Nanobody substitutions against a bacterial gamma carbonic anhydrase family protein

Target sequence: MSGFWIHESAVVIGDVSLADDVSVWPTAVIRGDVERIVIGARSNVQDGAVIHADPGKPTIVGEDCVIGHRAVVHGTILEDGVLVGMGAILLNNVRVGAGKHHRGQARW

Starting nanobody, numbered sequentially along the chain: QVQLVESGGGLVRTGGSLRLSCAASGSISSRNYMKWYRQAPGLQREWIATISSSGSTQYASSVEGRFTGSRENEETVYLYLNNLEPEDTAVYYCEVVDLRYIEFYWGQGTQVTVSS

Modelled complex:
């Protein structure tokens, strides 16, 4: 592995592109089996988070993002510096701007 | 507007090797991923490799150990195809993902044909 870290209990499947200094924490699931998933540099995917997508609706996580514990990020574009709070749910076609925080269920 | 040109495809015998190139022209940010896909007739497009902006590589299990990607600079990557098999016959496509603007660009593809 070249510059990113994936805990042994995390699951990363399919078309998933991880940049340098990305970390994927215990029990997280990143599944690029339907559509591509891209995670920018220095972002972290914390314990139990789930990242997936639907056809034609890729999930793109920018640089310096935090994907909080048990968050769901599905078909979503996150600009640089976004913090997704613990347990937040972001669904298809959502685009979240840099520096914003999100908690709970959201659909943008 | 970004244009991608793949090259290096051709006809090769089983066990042979090829080097594919993908060159981008136009304005792309230094924050880009260049990715390789392939599509055999009648099948869905298959992701095979990603080369990050820093040159870090990831591969699909179907090609890991046989294919090697590398980045020359912000605009150019290569894919080295080794120990080719007839099942590797496909059109090979390059995609650039520009992470600054969240834009996706595709090349027109280069044909790789592996004969027995």
């Amino acid at each position: 592995m070249s510059g990113f870290w994936i805990h042994e209990s995390a699951v990363v499947i399919g078309d998933v592109s991880l940049a340098d200094d990305v970390s994927v924490w215990p029990t997280a699931v990143i599944r690029g089996d339907v559509e591509r998933i891209v995670i920018g540099a220095r972002s972290n995917v914390q314990d139990g988070a789930v990242i997936h997508a639907d056809p034609g609706k890729p999930t793109i996580v920018g640089e310096d993002c935090v994907i909080g514990h048990r968050a769901v990020v599905h078909g979503t574009i996150l600009e640089d510096g976004v913090l997704v709070g613990m347990g937040a749910i972001l669904l298809n076609n959502v685009r979240v701007g840099a520096g914003k925080h999100h908690r709970g269920q959201a659909r943008w | 507007q970004v244009q991608l040109v793949e090259s290096g495809g051709g006809l090769v015998r089983t066990g042979g090797s090829l080097r594919l190139s993908c060159a981008a022209s136009g304005s792309i940010s230094s924050r880009n991923y260049m990715k390789w896909y392939r599509q055999a007739p009648g099948l869905q497009r298959e992701w095979i490799a990603t080369i990050s902006s820093s040159g870090s590589t990831q591969y699909a299990s179907s090609v890991e150990g046989r294919f090697t990607g590398s980045r020359e600079n912000e605009e150019t990557v290569y894919l080295y195809l080794n120990n080719l098999e007839p099942e590797d016959t496909a059109v090979y496509y390059c995609e650039v993902v520009d992470l600054r603007y969240i834009e996706f660009y595709w090349g027109q593809g280069t044909q790789v044909t592996v004969s027995s």

All structures here are predicted, and every effect on binding is judged from those models rather than measured.

Trial 1. S56R, in CDR2, gives a predicted loss against the starting design, which is the first template (the best design so far). Binder S56 hydrogen-bonds to D20 in a target loop. Arginine could in principle pair with that aspartate, but the variant cannot be placed reliably on the target, so the long side chain may not fit where serine does.

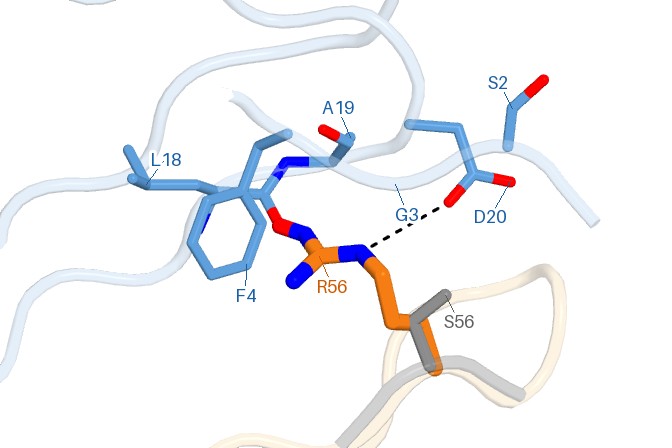
S56R near target F4, L18, A19 and D20, with the old side chain in gray, the new one in orange and target residues in blue. Each close-up shows one of several predicted models, with close polar atoms joined by dashes; the text goes by what most predictions agree on, which may be fewer bonds.

Trial 2. S56A/E95H underperforms the template in silico by a wide margin. Alanine lacks the hydroxyl that bonds to target D20, and histidine removes the negative charge with which E95, in CDR3, forms a salt bridge to target R36. No dependable binding mode emerges, and either substitution could be responsible.

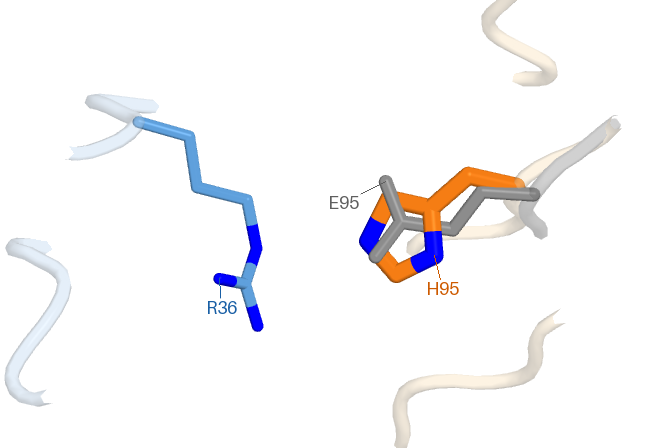
E95H beside target R36.

Trial 3. With R31T/S56T, predicted affinity is much lower and the modelled complex is uncertain. R31, in CDR1, forms salt bridges with target E63 and D80, which a short, neutral threonine cannot replace. T56 keeps a hydroxyl but adds a methyl branch near target D20. The two effects cannot be separated.

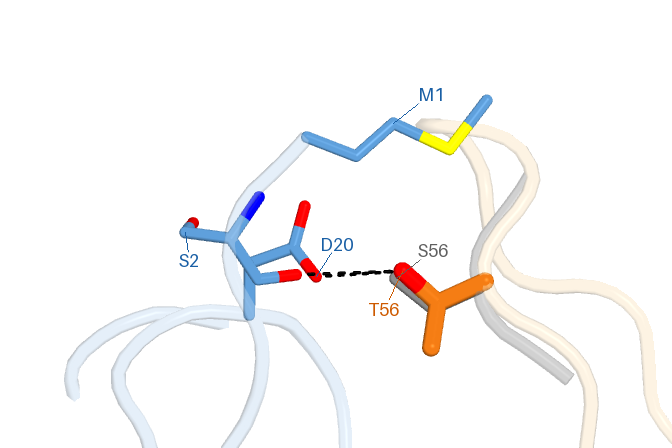
S56T with target M1, S2 and D20.

Trial 4. F104Y, in CDR3, brings a large predicted loss. The template's phenylalanine lies against target R36, P58 and I60. Tyrosine adds only a hydroxyl, yet the model no longer settles on a position for the binder. The site may have little room for a polar group at the ring's tip.

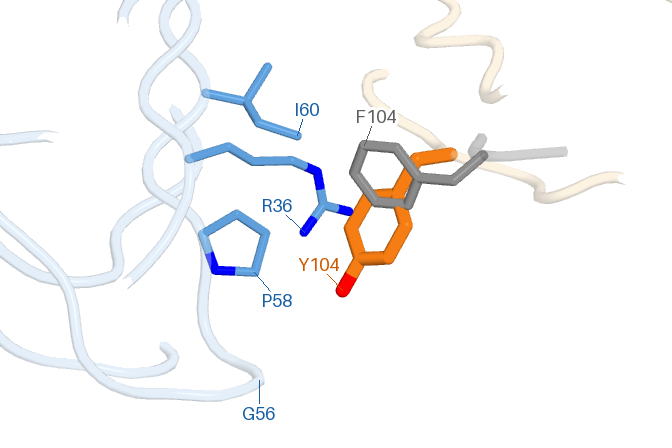
F104Y among target R36, G56, P58 and I60.

Trial 5. The I102V variant is predicted to bind more weakly. I102, in CDR3, makes hydrophobic contact with I60 and I77 on the target's strands. Valine is one carbon shorter and may not reach them as well, though its placement is too uncertain to confirm this.

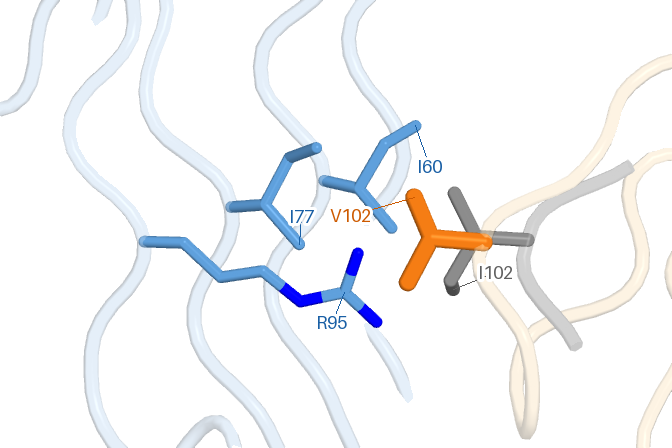
I102V with target I60, I77 and R95.

Trial 6. K35Y, in CDR1, sharply lowers predicted affinity. The lysine forms a salt bridge with target D15, and tyrosine puts a neutral, bulky ring in its place. No trustworthy complex results, plausibly because the charge pair is gone, although crowding could also contribute.

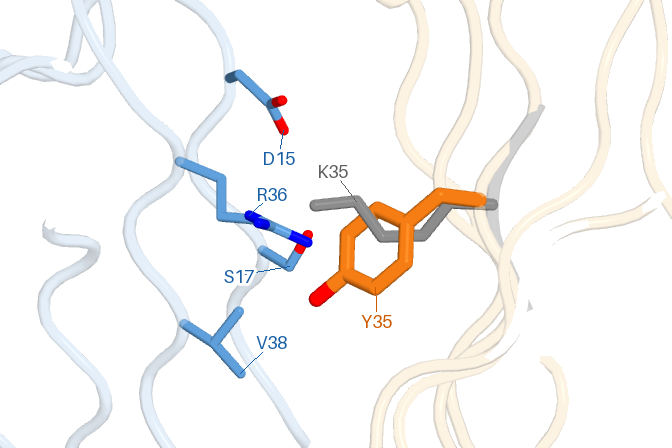
K35Y, laid onto the earlier design's pose, with target D15, S17, R36 and V38.

Trial 7. Y33R underperforms heavily in silico. This CDR1 tyrosine rests on target S17, A19 and V38 and hydrogen-bonds to the backbone of target A19 and I39. A flexible, charged arginine is probably a poor substitute for a ring on this largely nonpolar surface, and the variant finds no reliable orientation.

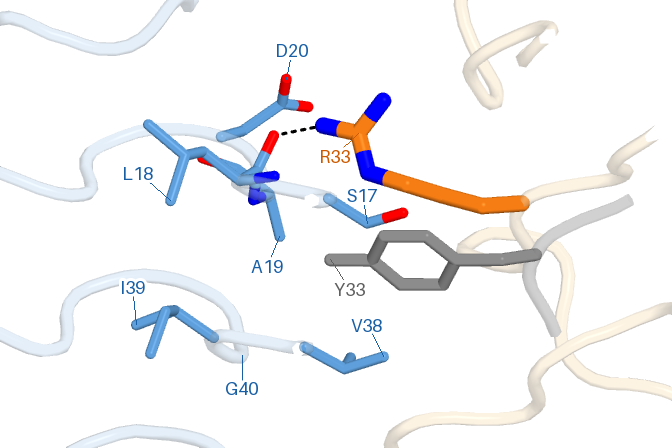
Y33R with target S17 to D20 and V38 to G40.

Trial 8. S52N/S54T, both in CDR2, gives a predicted gain and becomes the template. S52 has no consistent target contact, whereas the longer N52 touches target A19 and hydrogen-bonds to target D20 and the L18 backbone. T54 retains the serine's hydrogen bond to D20 and also packs against it. Both add contacts, so the credit belongs to the pair.

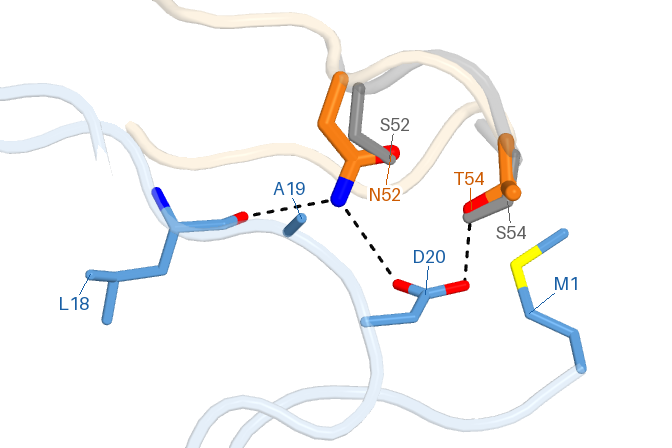
S52N/S54T beside target M1, L18, A19 and D20.

Trial 9. Y101D, in CDR3, outperforms the template in silico and is carried forward. Neither tyrosine nor aspartate holds a steady contact with the target, and binder L99 loses its packing on target V38. The contacts do not explain the gain.

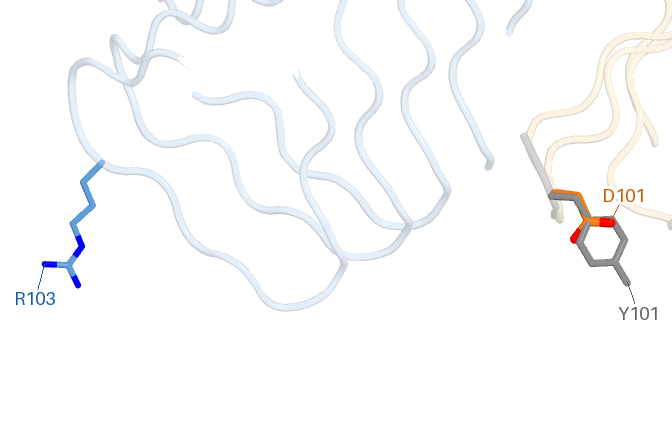
Y101D with target R103.

Trial 10. With F104E, the binder is predicted to bind far more weakly, and its position on the target becomes uncertain. Glutamate might pair with target R36, but it gives up the ring that also covers target P58 and I60. As with F104Y, a more polar side chain seems ill suited to this patch.

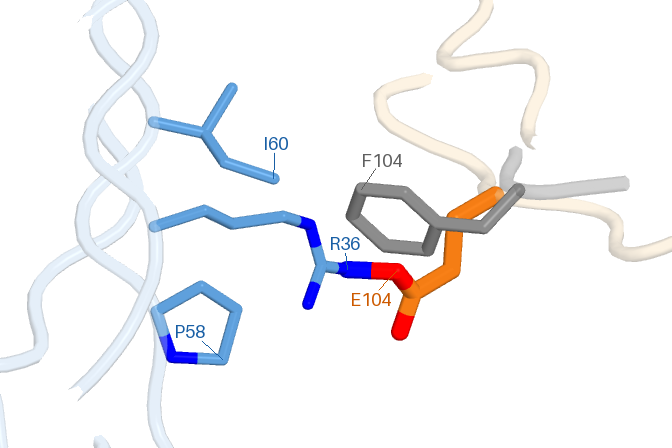
F104E with target R36, P58 and I60.

Trial 11. Y33F produces a large predicted gain and joins the template. Removing the hydroxyl costs the hydrogen bond to the backbone of target I39, but the ring still covers target S17, L18, A19 and V38, and binder L99 regains its contact with V38. Ring packing appears to matter more than that bond, which may not repay the cost of taking a hydroxyl out of water.

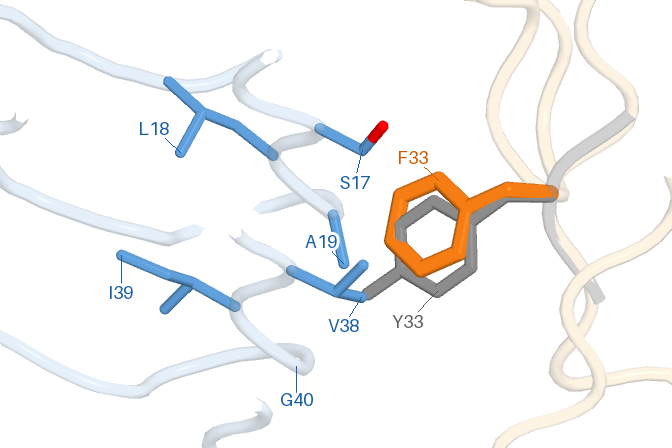
Y33F with target S17, L18, A19, V38, I39 and G40.

Trial 12. Predicted affinity is far lower with T50Y, in CDR2. T50 touches and hydrogen-bonds to target S17. Tyrosine instead packs against target V16 and S17 and bonds to the L18 backbone, while binder Q58 loses its hydrogen bonds to the V16 and L18 backbone. The ring seems to displace Q58 from this strand.

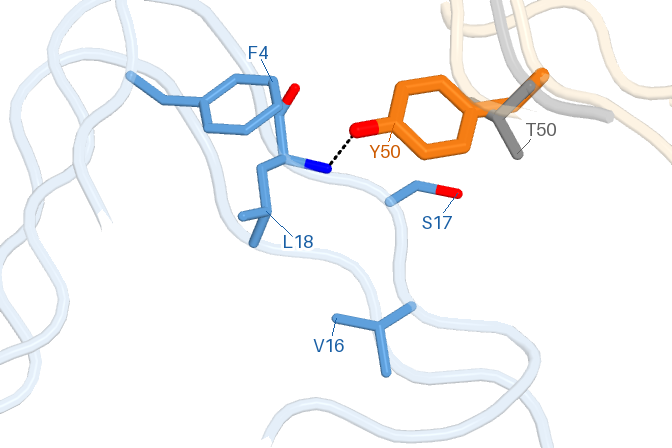
T50Y against target F4, V16, S17 and L18.

Trial 13. L99N, in CDR3, shows a predicted loss. Asparagine still touches target V38, but a polar amide is probably a poorer partner for valine than leucine is. Elsewhere, binder V97 loses contact with V38, and binder T50 loses its hydrogen bond to target S17.

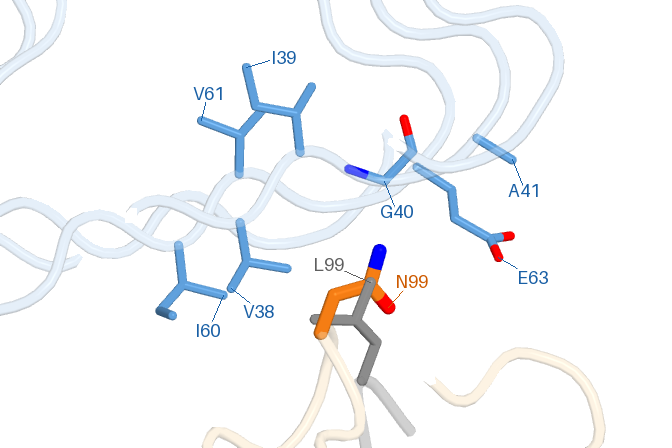
L99N with target V38, I39, I60, V61 and E63.

Trial 14. V97D, in CDR3, leaves predicted affinity about the same, and the template keeps its valine. The aspartate trades packing on target V38 for contact and a salt bridge with target R36. Binder K35 and T50 lose their hydrogen bonds to target S17, and binder N52 loses contact with target A19. These losses may cancel the benefit of the new charge pair.

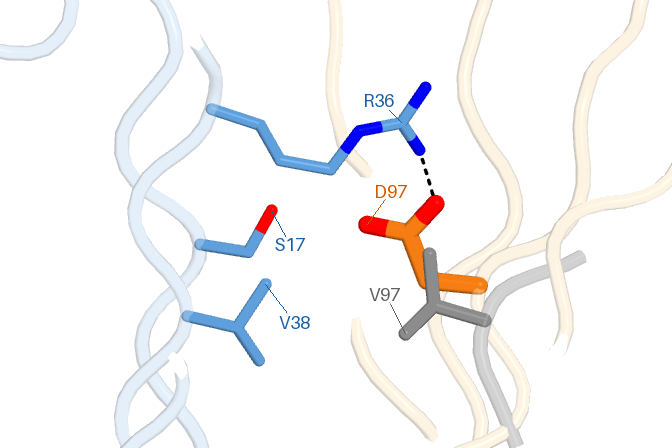
V97D with target S17, R36 and V38.

Trial 15. T50F falls far behind the template in silico. The ring spreads over target F4, V16, S17 and L18 but cannot keep threonine's hydrogen bond to S17. Binder Q58 again loses its backbone bonds to target V16 and L18, and binder L99 leaves target V38. Tyrosine and phenylalanine share the Q58 disruption, which points to bulk at position 50 as the problem.

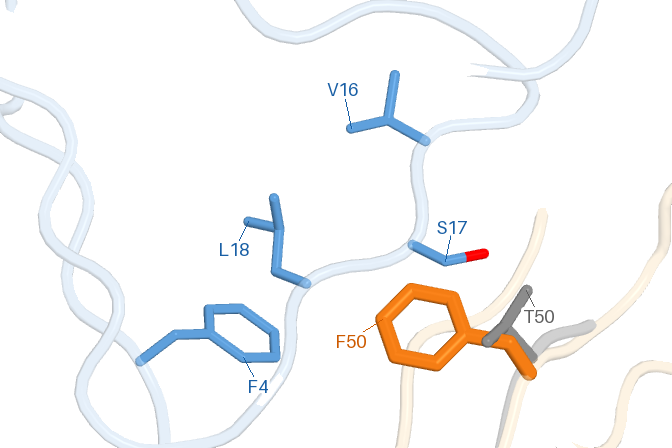
T50F against target F4, V16, S17 and L18.

Trial 16. N52D causes a large predicted loss. Asparagine's amide can donate hydrogen bonds to target D20 and the L18 backbone. Aspartate has nearly the same shape but cannot donate them, and it sets a negative charge close to D20, where repulsion is likely. Contact with target A19 disappears, as does the packing of binder V97 and L99 on target V38.

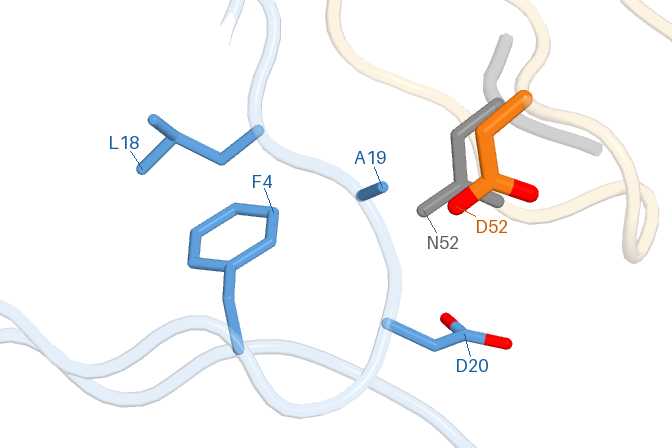
N52D near target F4, L18, A19 and D20.

Trial 17. The N52L variant is predicted to bind more weakly. Leucine keeps the contact with target A19 but forms none of asparagine's hydrogen bonds. Binder F33, T54 and L99 also lose packing on target L18, D20 and V38, respectively. The loss is smaller than with N52D, consistent with missing hydrogen bonds in both variants and added repulsion only with aspartate.

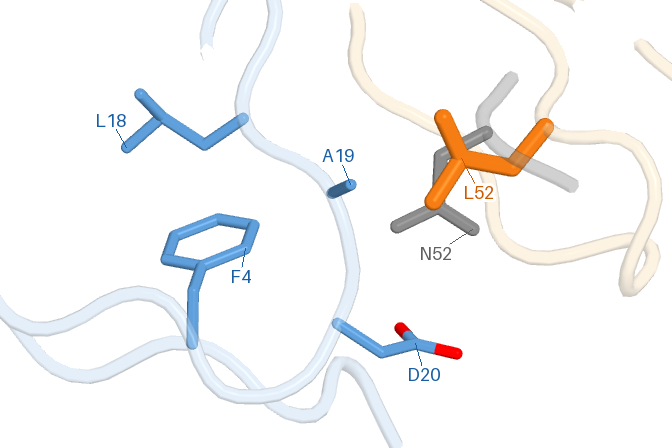
N52L near target F4, L18, A19 and D20.

Trial 18. F33V/F104M lowers predicted affinity steeply. V33 only grazes target S17, leaving the surface that the ring covers largely bare. M104 touches target P58 and I60 but not R36. Binder N52 loses target A19, and binder V97 and L99 lose target V38. The D101 backbone gains a hydrogen bond to target R95 and binder I102 reaches target E79, apparently too little to compensate. Neither substitution is tested alone.

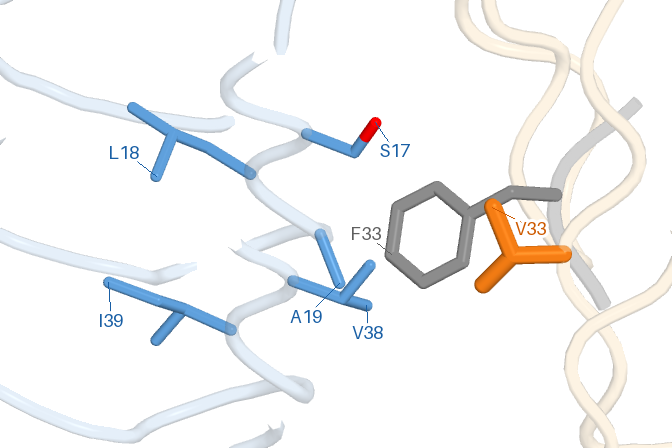
F33V with target S17, L18, A19, V38 and I39.

Trial 19. R31K/F33Y gives a large predicted loss. K31 keeps the salt bridge to target E63 but not the one to D80, perhaps because lysine lacks arginine's broad charged head. Y33 restores the backbone hydrogen bond to target I39 but loses packing on target L18, and binder V97 leaves target V38. Given trial 11, reverting to tyrosine could account for much of the loss, so the share of R31K is unknown.

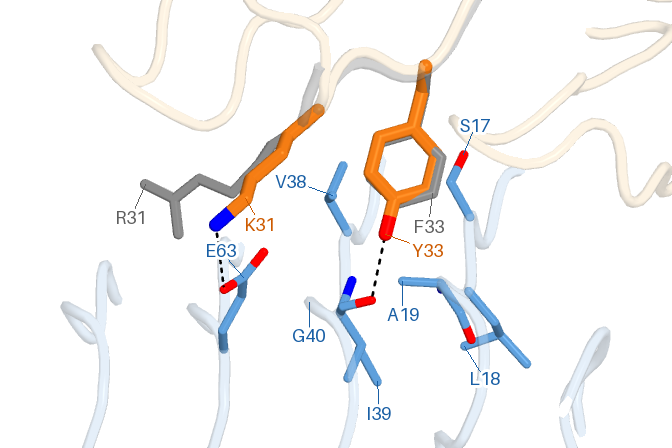
R31K/F33Y with target S17, L18, A19, V38, I39, G40 and E63.

The best design overall comes from trial 11 and carries Y33F/S52N/S54T/Y101D. It has a confidently modelled interface and is predicted to bind far more tightly than the starting nanobody.

Final sequence: QVQLVESGGGLVRTGGSLRLSCAASGSISSRNFMKWYRQAPGLQREWIATINSTGSTQYASSVEGRFTGSRENEETVYLYLNNLEPEDTAVYYCEVVDLRDIEFYWGQGTQVTVSS

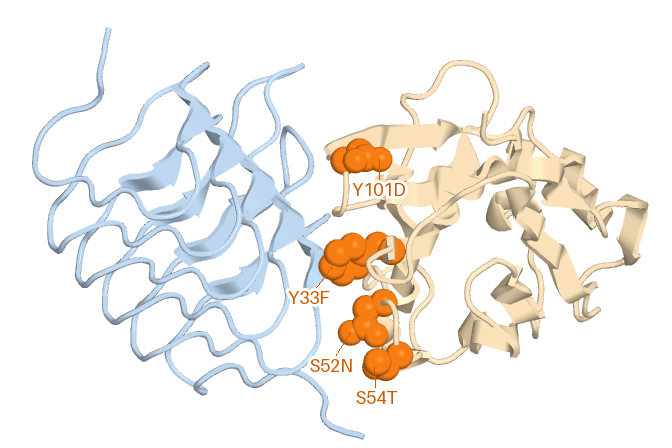
The final complex, with the target in pale blue, the binder in pale orange and side chains that differ from the start as orange spheres.

Against this target, the predictions favor nonpolar side chains where the binder crosses the strands. Phenylalanine at binder position 33 covers target S17 to A19 and V38, with L99 and V97 also on V38, although position 97 tolerates aspartate. Binder I102 meets target I60 and I77, and F104 lies on target R36 and I60.

Along the target's V16 to D20 stretch, they favor compact, neutral hydrogen-bonding residues: binder N52, T54 and S56 around D20, and T50 on S17, leaving room for Q58 to reach the backbone. The modelled charge pairs are binder K35 with target D15, E95 with target R36, and R31 with target E63 and D80, though only K35 is tested alone. Framework Y37 and W47 also contact target D15 and remain untested. Aspartate at binder position 101 is favored for no evident reason.

The predictions argue against a negative charge at binder position 52, aromatic rings at 50 or 35, arginine at 56, a shorter side chain at 102, and added polarity at 33, 99 or 104, even when it offers a new hydrogen bond.